Scientist: The target is a PPOX class F420-dependent oxidoreductase from Gordonia, possibly just one domain of it. The site spans a helix, neighboring strands and loops, and the binder is a 113-residue nanobody.

Target: MSEPTLSDPAIRDFLTSGTKTGHLGYTAADGRPLVVPVWFVLDGDRIAFNTGATTAKGRALLRDSRVVMAVDLPEPPFGFVQVQGIARVTDDLDEVRRIATMCGARYMGAERAEEFGARNGVTGELGIWIEPSKVIASLDVTA

Starting nanobody: DVQLVESGGGLVQPGGSLRLSCAASESTVLRNLMAWYRQGPGEQRELVAVIFRDGSTMYADSVKGRFTISRDNAKNMVYLLMSNLRPEDTAVYYCNRQLPTPWGQGTQVTVSS

Here is the predicted structure of the unmutated complex.
């Protein structure tokens, strides 16, 4: 069997359908594992999201780029995808706003995309890409 | 290909100073935040300092008040001025922009009597 990747159409469909949030795992300064939900989109073969540069999450991703994201369906068939990878960080305002606009479109609808782009695409915010290194997928857990 | 080349390391006594340089191959590299990392013997690479696009900075607690990150966009350069060096600052120092950019060779800093 081939290894799952973010180019697999079934995995991409699972990740992009509806408004499922990504549960981002990252490492605190003292080494503790932390997990927080975030809005995300696919940007090519990468996961993309925003976070504030001075938040605990933002500081952590600058310190340690190793991350994981789990996305699950909380109803039958209770499928999930886990993406392990490396965070890449930008504070280029054009890129930050572009990612924020795409997240706004996904979670709040196309009519509000530019509103969230303007809200979250500002100085002090970061754009984050997760470059996948390993993907685990179980799209039909109860079959 | 974007390349980052570190230089300016060397052997220095405790309490001494060094200025590290990071040359970027293209001016577009500096349109993003830039950071210095270091890796000591047998240790994981750790963040030392960040300079954001707006010029604001962030430092690891272990170097705050002793190190200063800066950049010169006209010269495509990022600097790390290290003062009051301690033996625990001994490491290979790397610069990186936290985008898909290969790590450079780094520059060795050794603080020893």
């Amino acid at each position: 069997m081939s290894e799952p990747t973010l180019s697999d159409p079934a995995i991409r469909d699972f990740l992009t359908s509806g408004t499922k949030t990504g549960h981002l795992g990252y490492t605190a300064a003292d080494g503790r594992p932390l997990v927080v939900p975030v809005w995300f989109v696919l940007d090519g073969d990468r996961i993309a999201f925003n976070t504030g540069a001075t938040t605990a999450k933002g500081r952590a991703l600058l310190r340690d780029s190793r991350v994981v994201m789990a996305v699950d369906l909380p109803e039958p068939p209770f499928g999930f995808v886990q993406v392990q990878g490396i965070a890449r960080v930008t504070d280029d305002l054009d890129e930050v706003r572009r990612i924020a606009t795409m997240c706004g479109a996904r979670y709040m609808g196309a009519e509000r995309a530019e509103e969230f782009g303007a809200r979250n695409g500002v100085t002090g915010e970061l754009g984050i890409w997760i470059e996948p290194s390993k993907v685990i997928a179980s799209l039909d857990v109860t079959a | 290909d974007v390349q980052l080349v570190e230089s300016g390391g060397g052997l220095v006594q405790p309490g001494g100073s060094l200025r590290l340089s990071c040359a970027a191959s293209e001016s577009t590299v500096l349109r993003n935040l830039m950071a210095w990392y270091r890796q000591g013997p047998g240790e994981q690479r750790e963040l030392v300092a960040v300079i954001f696009r707006d010029g604001s900075t962030m430092y690891a607690d272990s170097v705050k008040g002793r190190f200063t990150i800066s950049r010169d966009n006209a010269k495509n350069m990022v600097y790390l001025l290290m003062s009051n060096l301690r033996p625990e600052d001994t490491a290979v120092y790397y610069c990186n922009r936290q985008l898909p950019t290969p790590w450079g060779q780094g520059t060795q800093v050794t603080v020893s009597s």

How do the two meet?

Colleague: Every structure and binding effect here is computed, not measured. Numbering runs sequentially along each chain, without an antibody scheme. The binder's CDR1 and CDR3 lie along the target stretch from V89 to D92, while CDR2 and the framework cover the helix carrying target R59, L62 and R63. Each variant is built on, and compared with, the best design so far, the incumbent.

Scientist: What does N32->G + F52->L do, in CDR1 and CDR2?

Colleague: It scores far below the incumbent, with no reliable placement on the target. Binder N32 normally hydrogen-bonds to target T90 and the backbone of V89 and D91, while binder F52 rests on target A53 and L62. Glycine removes the amide and leucine replaces the broad ring, so either could be responsible.

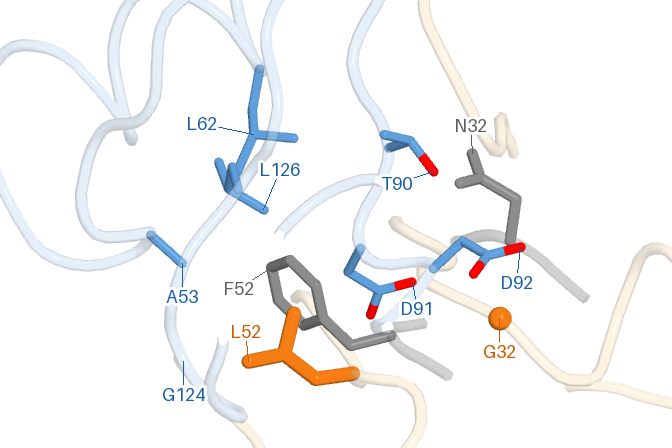
N32->G + F52->L near target A53, L62, T90 and D91, with old side chains gray, new ones orange and target residues blue. These views use one predicted model apiece and draw its polar contacts as dashes; some don't hold up in repeat predictions, and the text doesn't count them.

Scientist: And L33->R in CDR1 + Q98->K in CDR3?

Colleague: Computed binding goes down sharply, and the docking becomes uncertain. Binder L33 ordinarily nestles against target L62 and D91, and binder Q98 pairs backbone to backbone with target V89. Both substitutions bring positive charge beside hydrophobic side chains, a plausible cost.

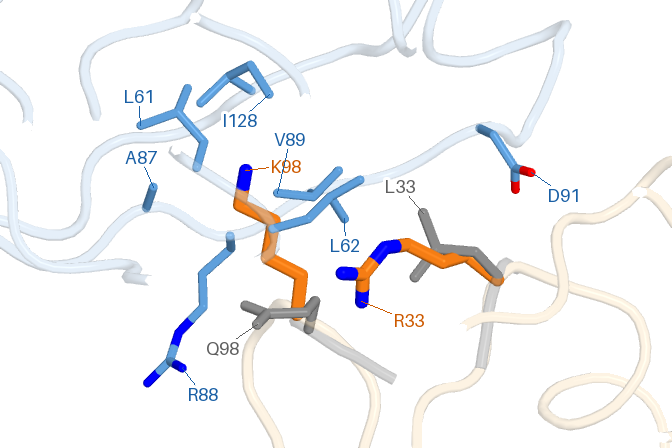
L33->R + Q98->K laid onto the earlier design's pose, near target L62, R88, V89 and D91.

Scientist: How about N32->Y + R53->S, in CDR1 and CDR2?

Colleague: The pair underperforms in silico. Tyrosine still leans on target T90 but loses the asparagine's hydrogen bonds. Serine gives up the arginine's salt bridge to target D92, keeps the backbone bond to D91 and adds another hydrogen bond there. This variant alone cannot apportion the loss.

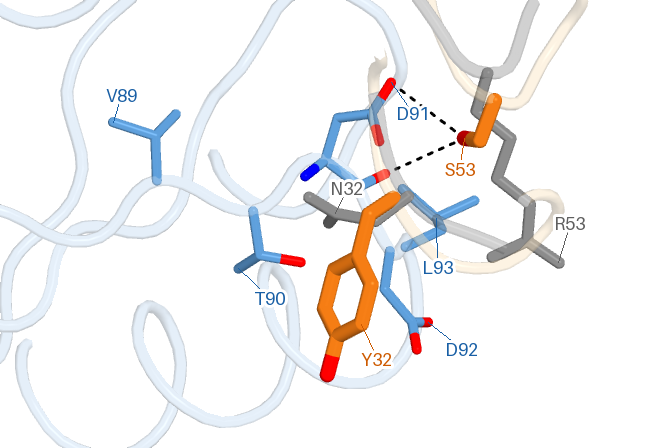
N32->Y + R53->S beside target T90, D91 and D92.

Scientist: What happens with L33->I + R53->P?

Colleague: It scores far below the incumbent, and no dependable pose emerges. Both original residues hydrogen-bond to target D91 through their backbones. Proline has no backbone NH and restricts the loop, while isoleucine branches closer to the main chain than leucine. Either might disturb that arrangement.

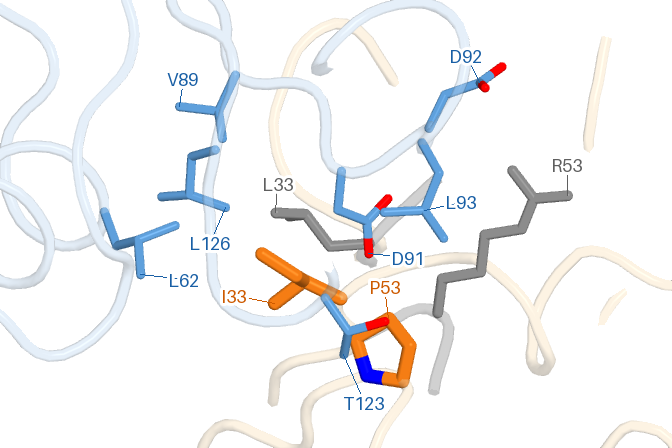
L33->I + R53->P near target L62, D91 and D92.

Scientist: And F52->D + R53->M, both in CDR2?

Colleague: Computed binding goes down steeply, again without a trustworthy pose. Aspartate replaces the ring on target A53 and L62 with a negative charge near target D91, and methionine cannot form the salt bridge to D92. Repulsion and lost packing are both possible causes.

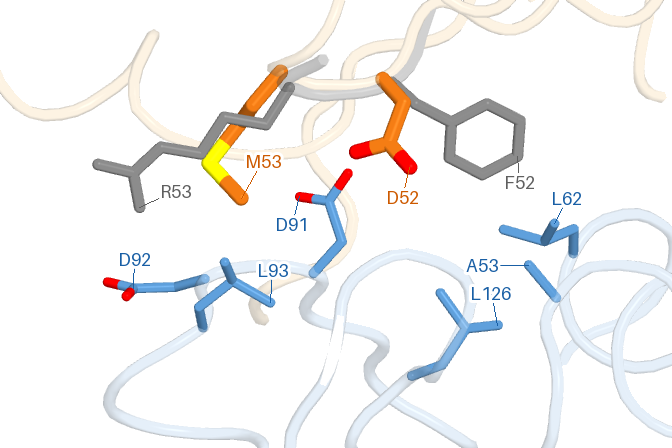
F52->D + R53->M laid onto the earlier design's pose, near target A53, L62, D91 and D92.

Scientist: What about R53->S alone?

Colleague: It outperforms the incumbent in silico and takes its place. The salt bridge to target D92 goes, as does binder Q98's packing on target V89, but serine keeps the backbone bond to target D91 and adds a hydrogen bond to it. A short hydroxyl side chain seems to suit this spot. That also implicates N32->Y in the earlier pair's decline.

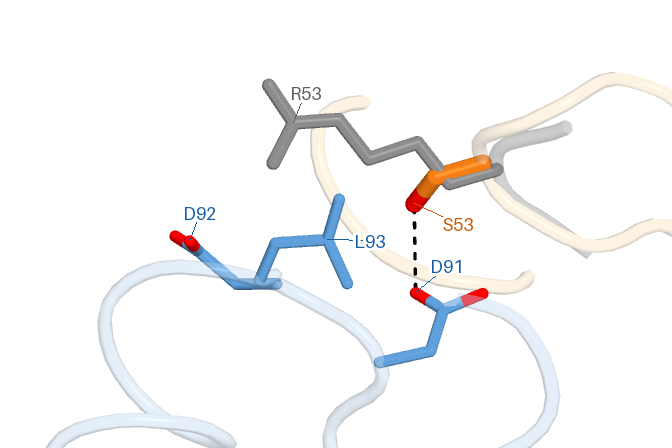
R53->S beside target D91, D92 and L93.

Scientist: What does L99->N do in CDR3?

Colleague: Computed binding goes up, so it is carried forward. In the design with S53, the leucine lies against target R88, whereas asparagine only grazes it. Less contact does not explain a gain, though a polar residue may be more comfortable at a partly exposed position.

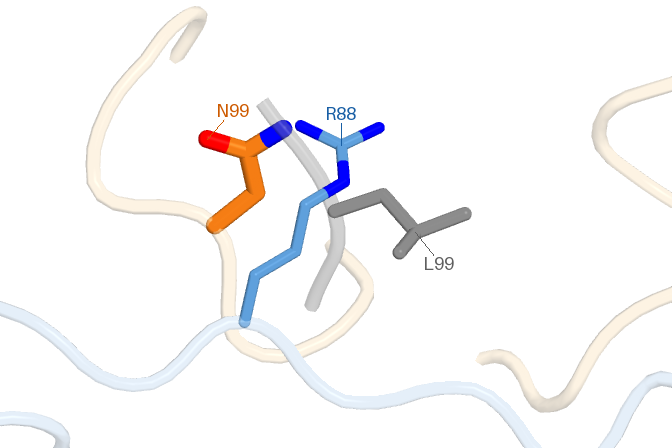
L99->N beside target R88, with the old binder laid onto the new pose.

Scientist: And M58->I in CDR2?

Colleague: That variant underperforms badly in silico. Methionine lies along target R59, while isoleucine just brushes T54 and R59. Binder N32 also loses its packing on target T90, and binder F52 on target L62. Methionine's flexible reach may help seat the wider interface.

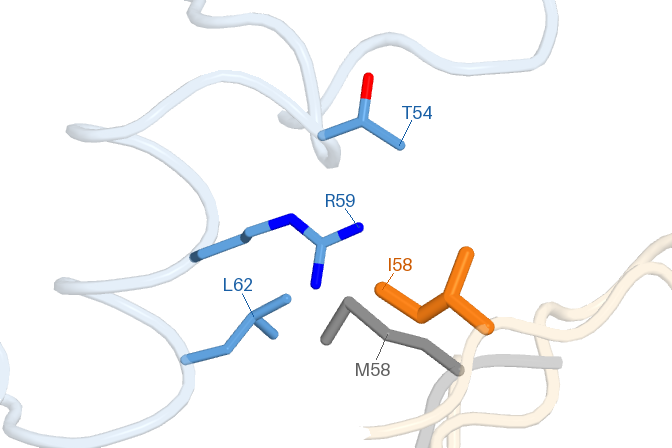
M58->I near target T54, R59 and L62.

Scientist: How does F52->Y in CDR2 + T101->G in CDR3 fare?

Colleague: It scores above the incumbent, and both substitutions stay. Tyrosine covers target A53 and L62 as phenylalanine does. Threonine has no stable contact, but glycine makes a backbone hydrogen bond to target R88. Binder P100 gains one too, and binder Q98 now packs against that arginine. Glycine may let CDR3 settle closer, though the pair's effects are not separated here.

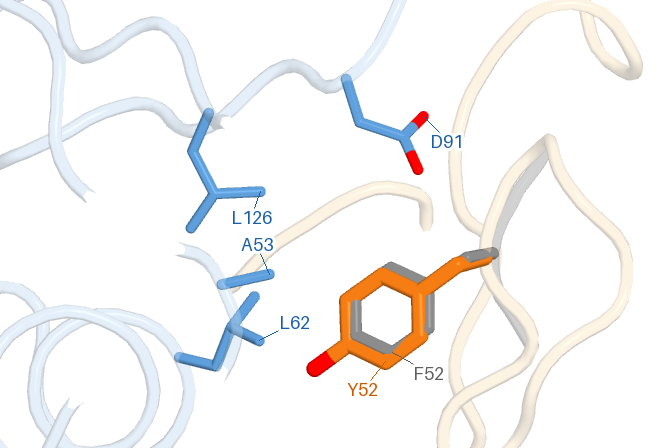
F52->Y near target A53, L62, D91 and L126.

Scientist: What about R31->E in CDR1 + S53->R?

Colleague: Computed binding goes down a long way. In the incumbent, binder R31 forms salt bridges with target D92 and D94. Glutamate holds no lasting contact and is probably repelled. Arginine at 53 keeps only the backbone bond to target D91, losing serine's other bonds without regaining its old salt bridge. Both losses could matter.

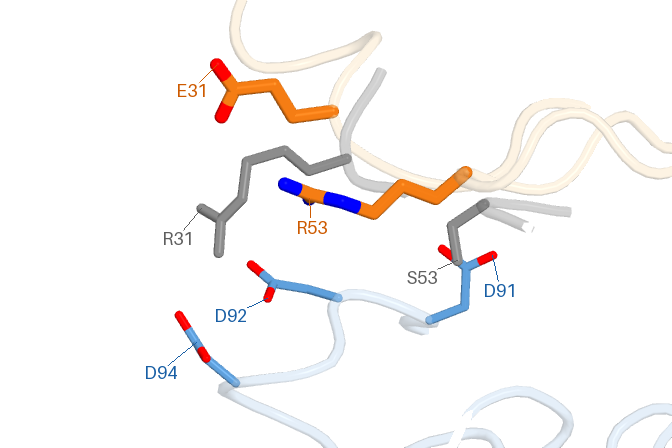
R31->E + S53->R beside target D91, D92 and D94.

Scientist: And S53->D + G101->N?

Colleague: This one scores far below the incumbent, with no convincing pose. Aspartate puts a negative charge where serine bonds to the acidic target D91. Asparagine adds a side chain where glycine's backbone meets target R88. Repulsion is an obvious suspect, but both positions change together.

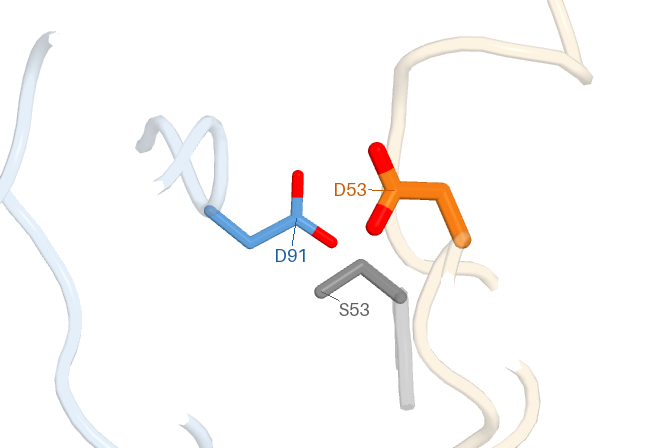
S53->D beside target D91.

Scientist: What comes of Q98->N + P100->A in CDR3?

Colleague: The pair outperforms in silico and becomes the incumbent. Position 98 shifts from lying on target R88 to hydrogen-bonding the backbone of A87 and packing on V89. Alanine gives up proline's packing on target I86 and R88 and its backbone bond to R88, leaving only light contacts. The loop may fit the strand better, but neither substitution can take the credit alone.

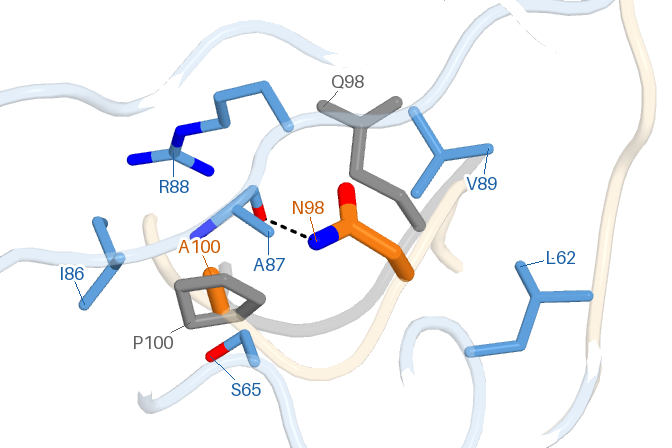
Q98->N + P100->A near target S65, I86, A87, R88 and V89.

Scientist: And G101->N on its own?

Colleague: It scores about level with the incumbent, so glycine stays. The backbone bond to target R88 survives. Binder N98 trades its bond to target A87 and packing on V89 for a bond to V89's backbone and packing on R88. This tolerance points to S53->D as the trouble in the earlier pair, although CDR3 differs between the two.

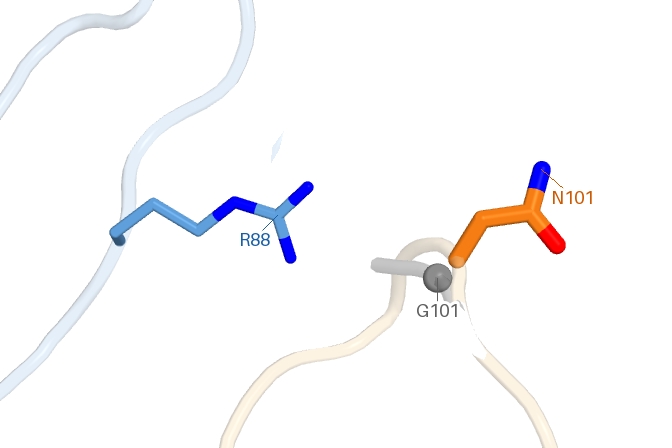
G101->N beside target R88.

Scientist: What does Y52->W do?

Colleague: Computed binding goes down. Tryptophan keeps target A53 and L62 and also reaches D91 and L126. However, binder L33 slips off target L62 toward V89 and T90, and binder S53 loses its bond to the backbone of target D91. The larger ring seems to gain contact by displacing its neighbors.

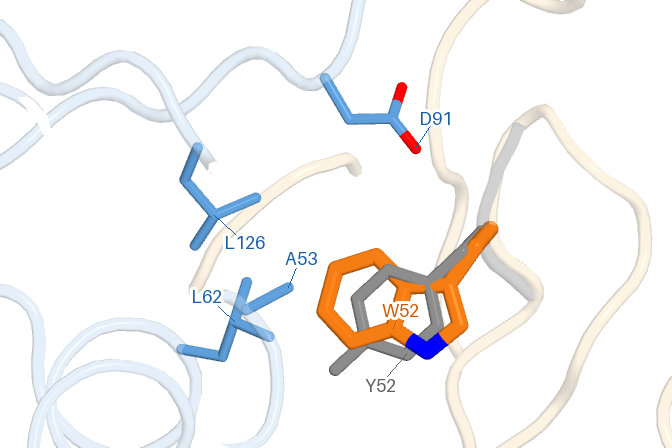
Y52->W near target A53, L62, D91 and L126.

Scientist: And Y52->F?

Colleague: Computed binding is essentially unchanged, and tyrosine remains. Both rings sit on target A53 and L62, so the hydroxyl appears dispensable. That suggests T101->G supplies the gain in their shared variant, though this comparison has a different CDR3.

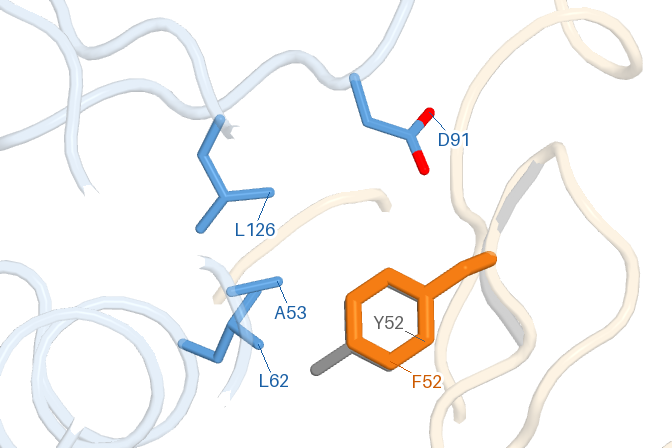
Y52->F near target A53, L62, D91 and L126.

Scientist: How about L33->K?

Colleague: It underperforms severely in silico, and the binder has no credible pose. Leucine packs against target L62 and D91 and bonds to D91 through its backbone. Lysine might seem a partner for that aspartate, but burying its charge beside L62 probably costs more than it returns.

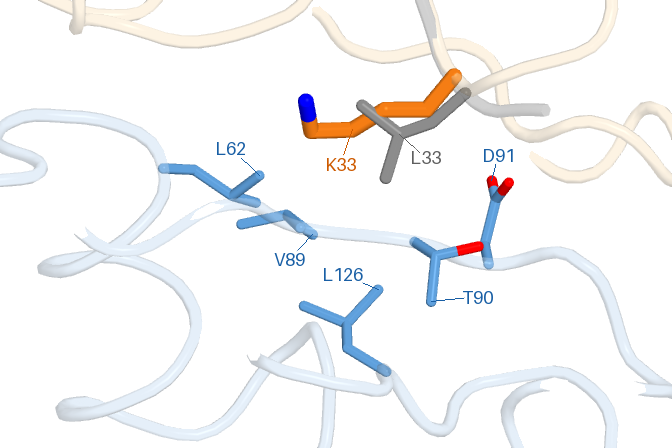
L33->K near target L62, V89, T90 and D91.

Scientist: And L33->H + N98->E?

Colleague: It scores below the incumbent. Histidine keeps leucine's contacts and adds target V89 and T90. Glutamate forms a salt bridge with target R88 but loses asparagine's bond to the backbone of A87 and its packing on V89. A polar ring beside target L62 or the lost strand contacts could each outweigh those additions.

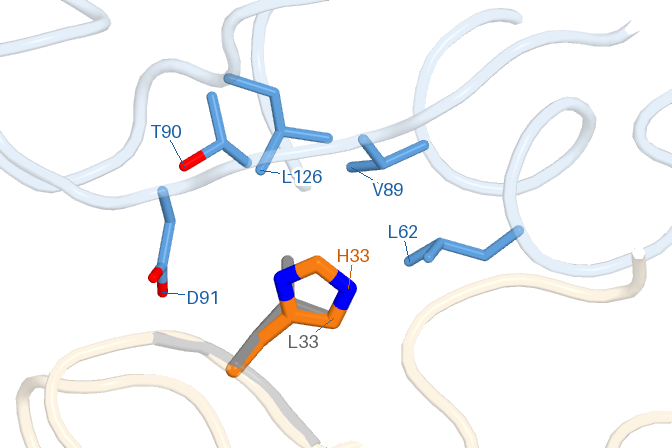
L33->H near target L62, V89, T90 and D91.

Scientist: Which design comes out best overall?

Colleague: The one carrying F52->Y + R53->S + Q98->N + L99->N + P100->A + T101->G. It scores far above the starting nanobody, and its predicted interface is confident.

Final nanobody: DVQLVESGGGLVQPGGSLRLSCAASESTVLRNLMAWYRQGPGEQRELVAVIYSDGSTMYADSVKGRFTISRDNAKNMVYLLMSNLRPEDTAVYYCNRNNAGPWGQGTQVTVSS

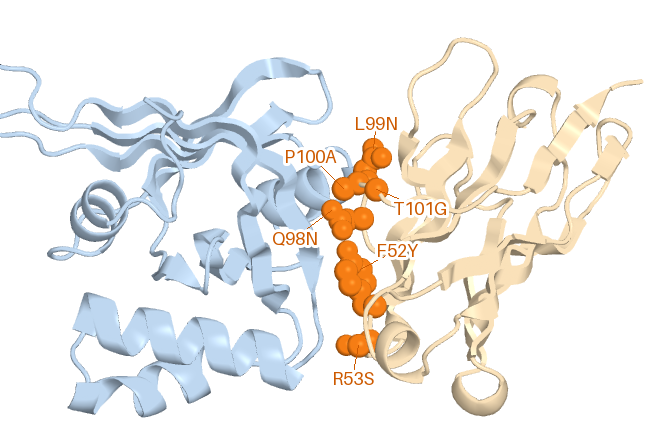
The final complex, with the target pale blue, the binder pale orange and side chains that differ from the start as orange spheres.

Scientist: So what does this target want from a binder?

Colleague: The predictions favor hydrophobic cover on its helix and hydrogen bonds along its strand and acidic loop. Target L62 is surrounded by binder L33, L47, V50 and a phenylalanine or tyrosine at 52, with binder Y37 bonding to its backbone. Flexible binder M58 lies on target R59. Small polar side chains suit the loop, with binder N32 meeting target T90 and D91, and binder S53 meeting D91.

In CDR3, the predictions favor compact residues from 98 to 101. Binder R97 and N98 bond to the backbone of target V89 and A87, binder N99 reaches target R63 and S65, and the backbone at 101, whether glycine or asparagine, holds target R88.

They disfavor lysine at binder position 33, tryptophan at 52 and isoleucine at 58. On the less direct evidence of paired substitutions, they also argue against replacing N32, or putting acidic residues at 31, 52 or 53 near the target's aspartates. An extra contact or salt bridge is a poor trade when it costs the existing packing and hydrogen bonds.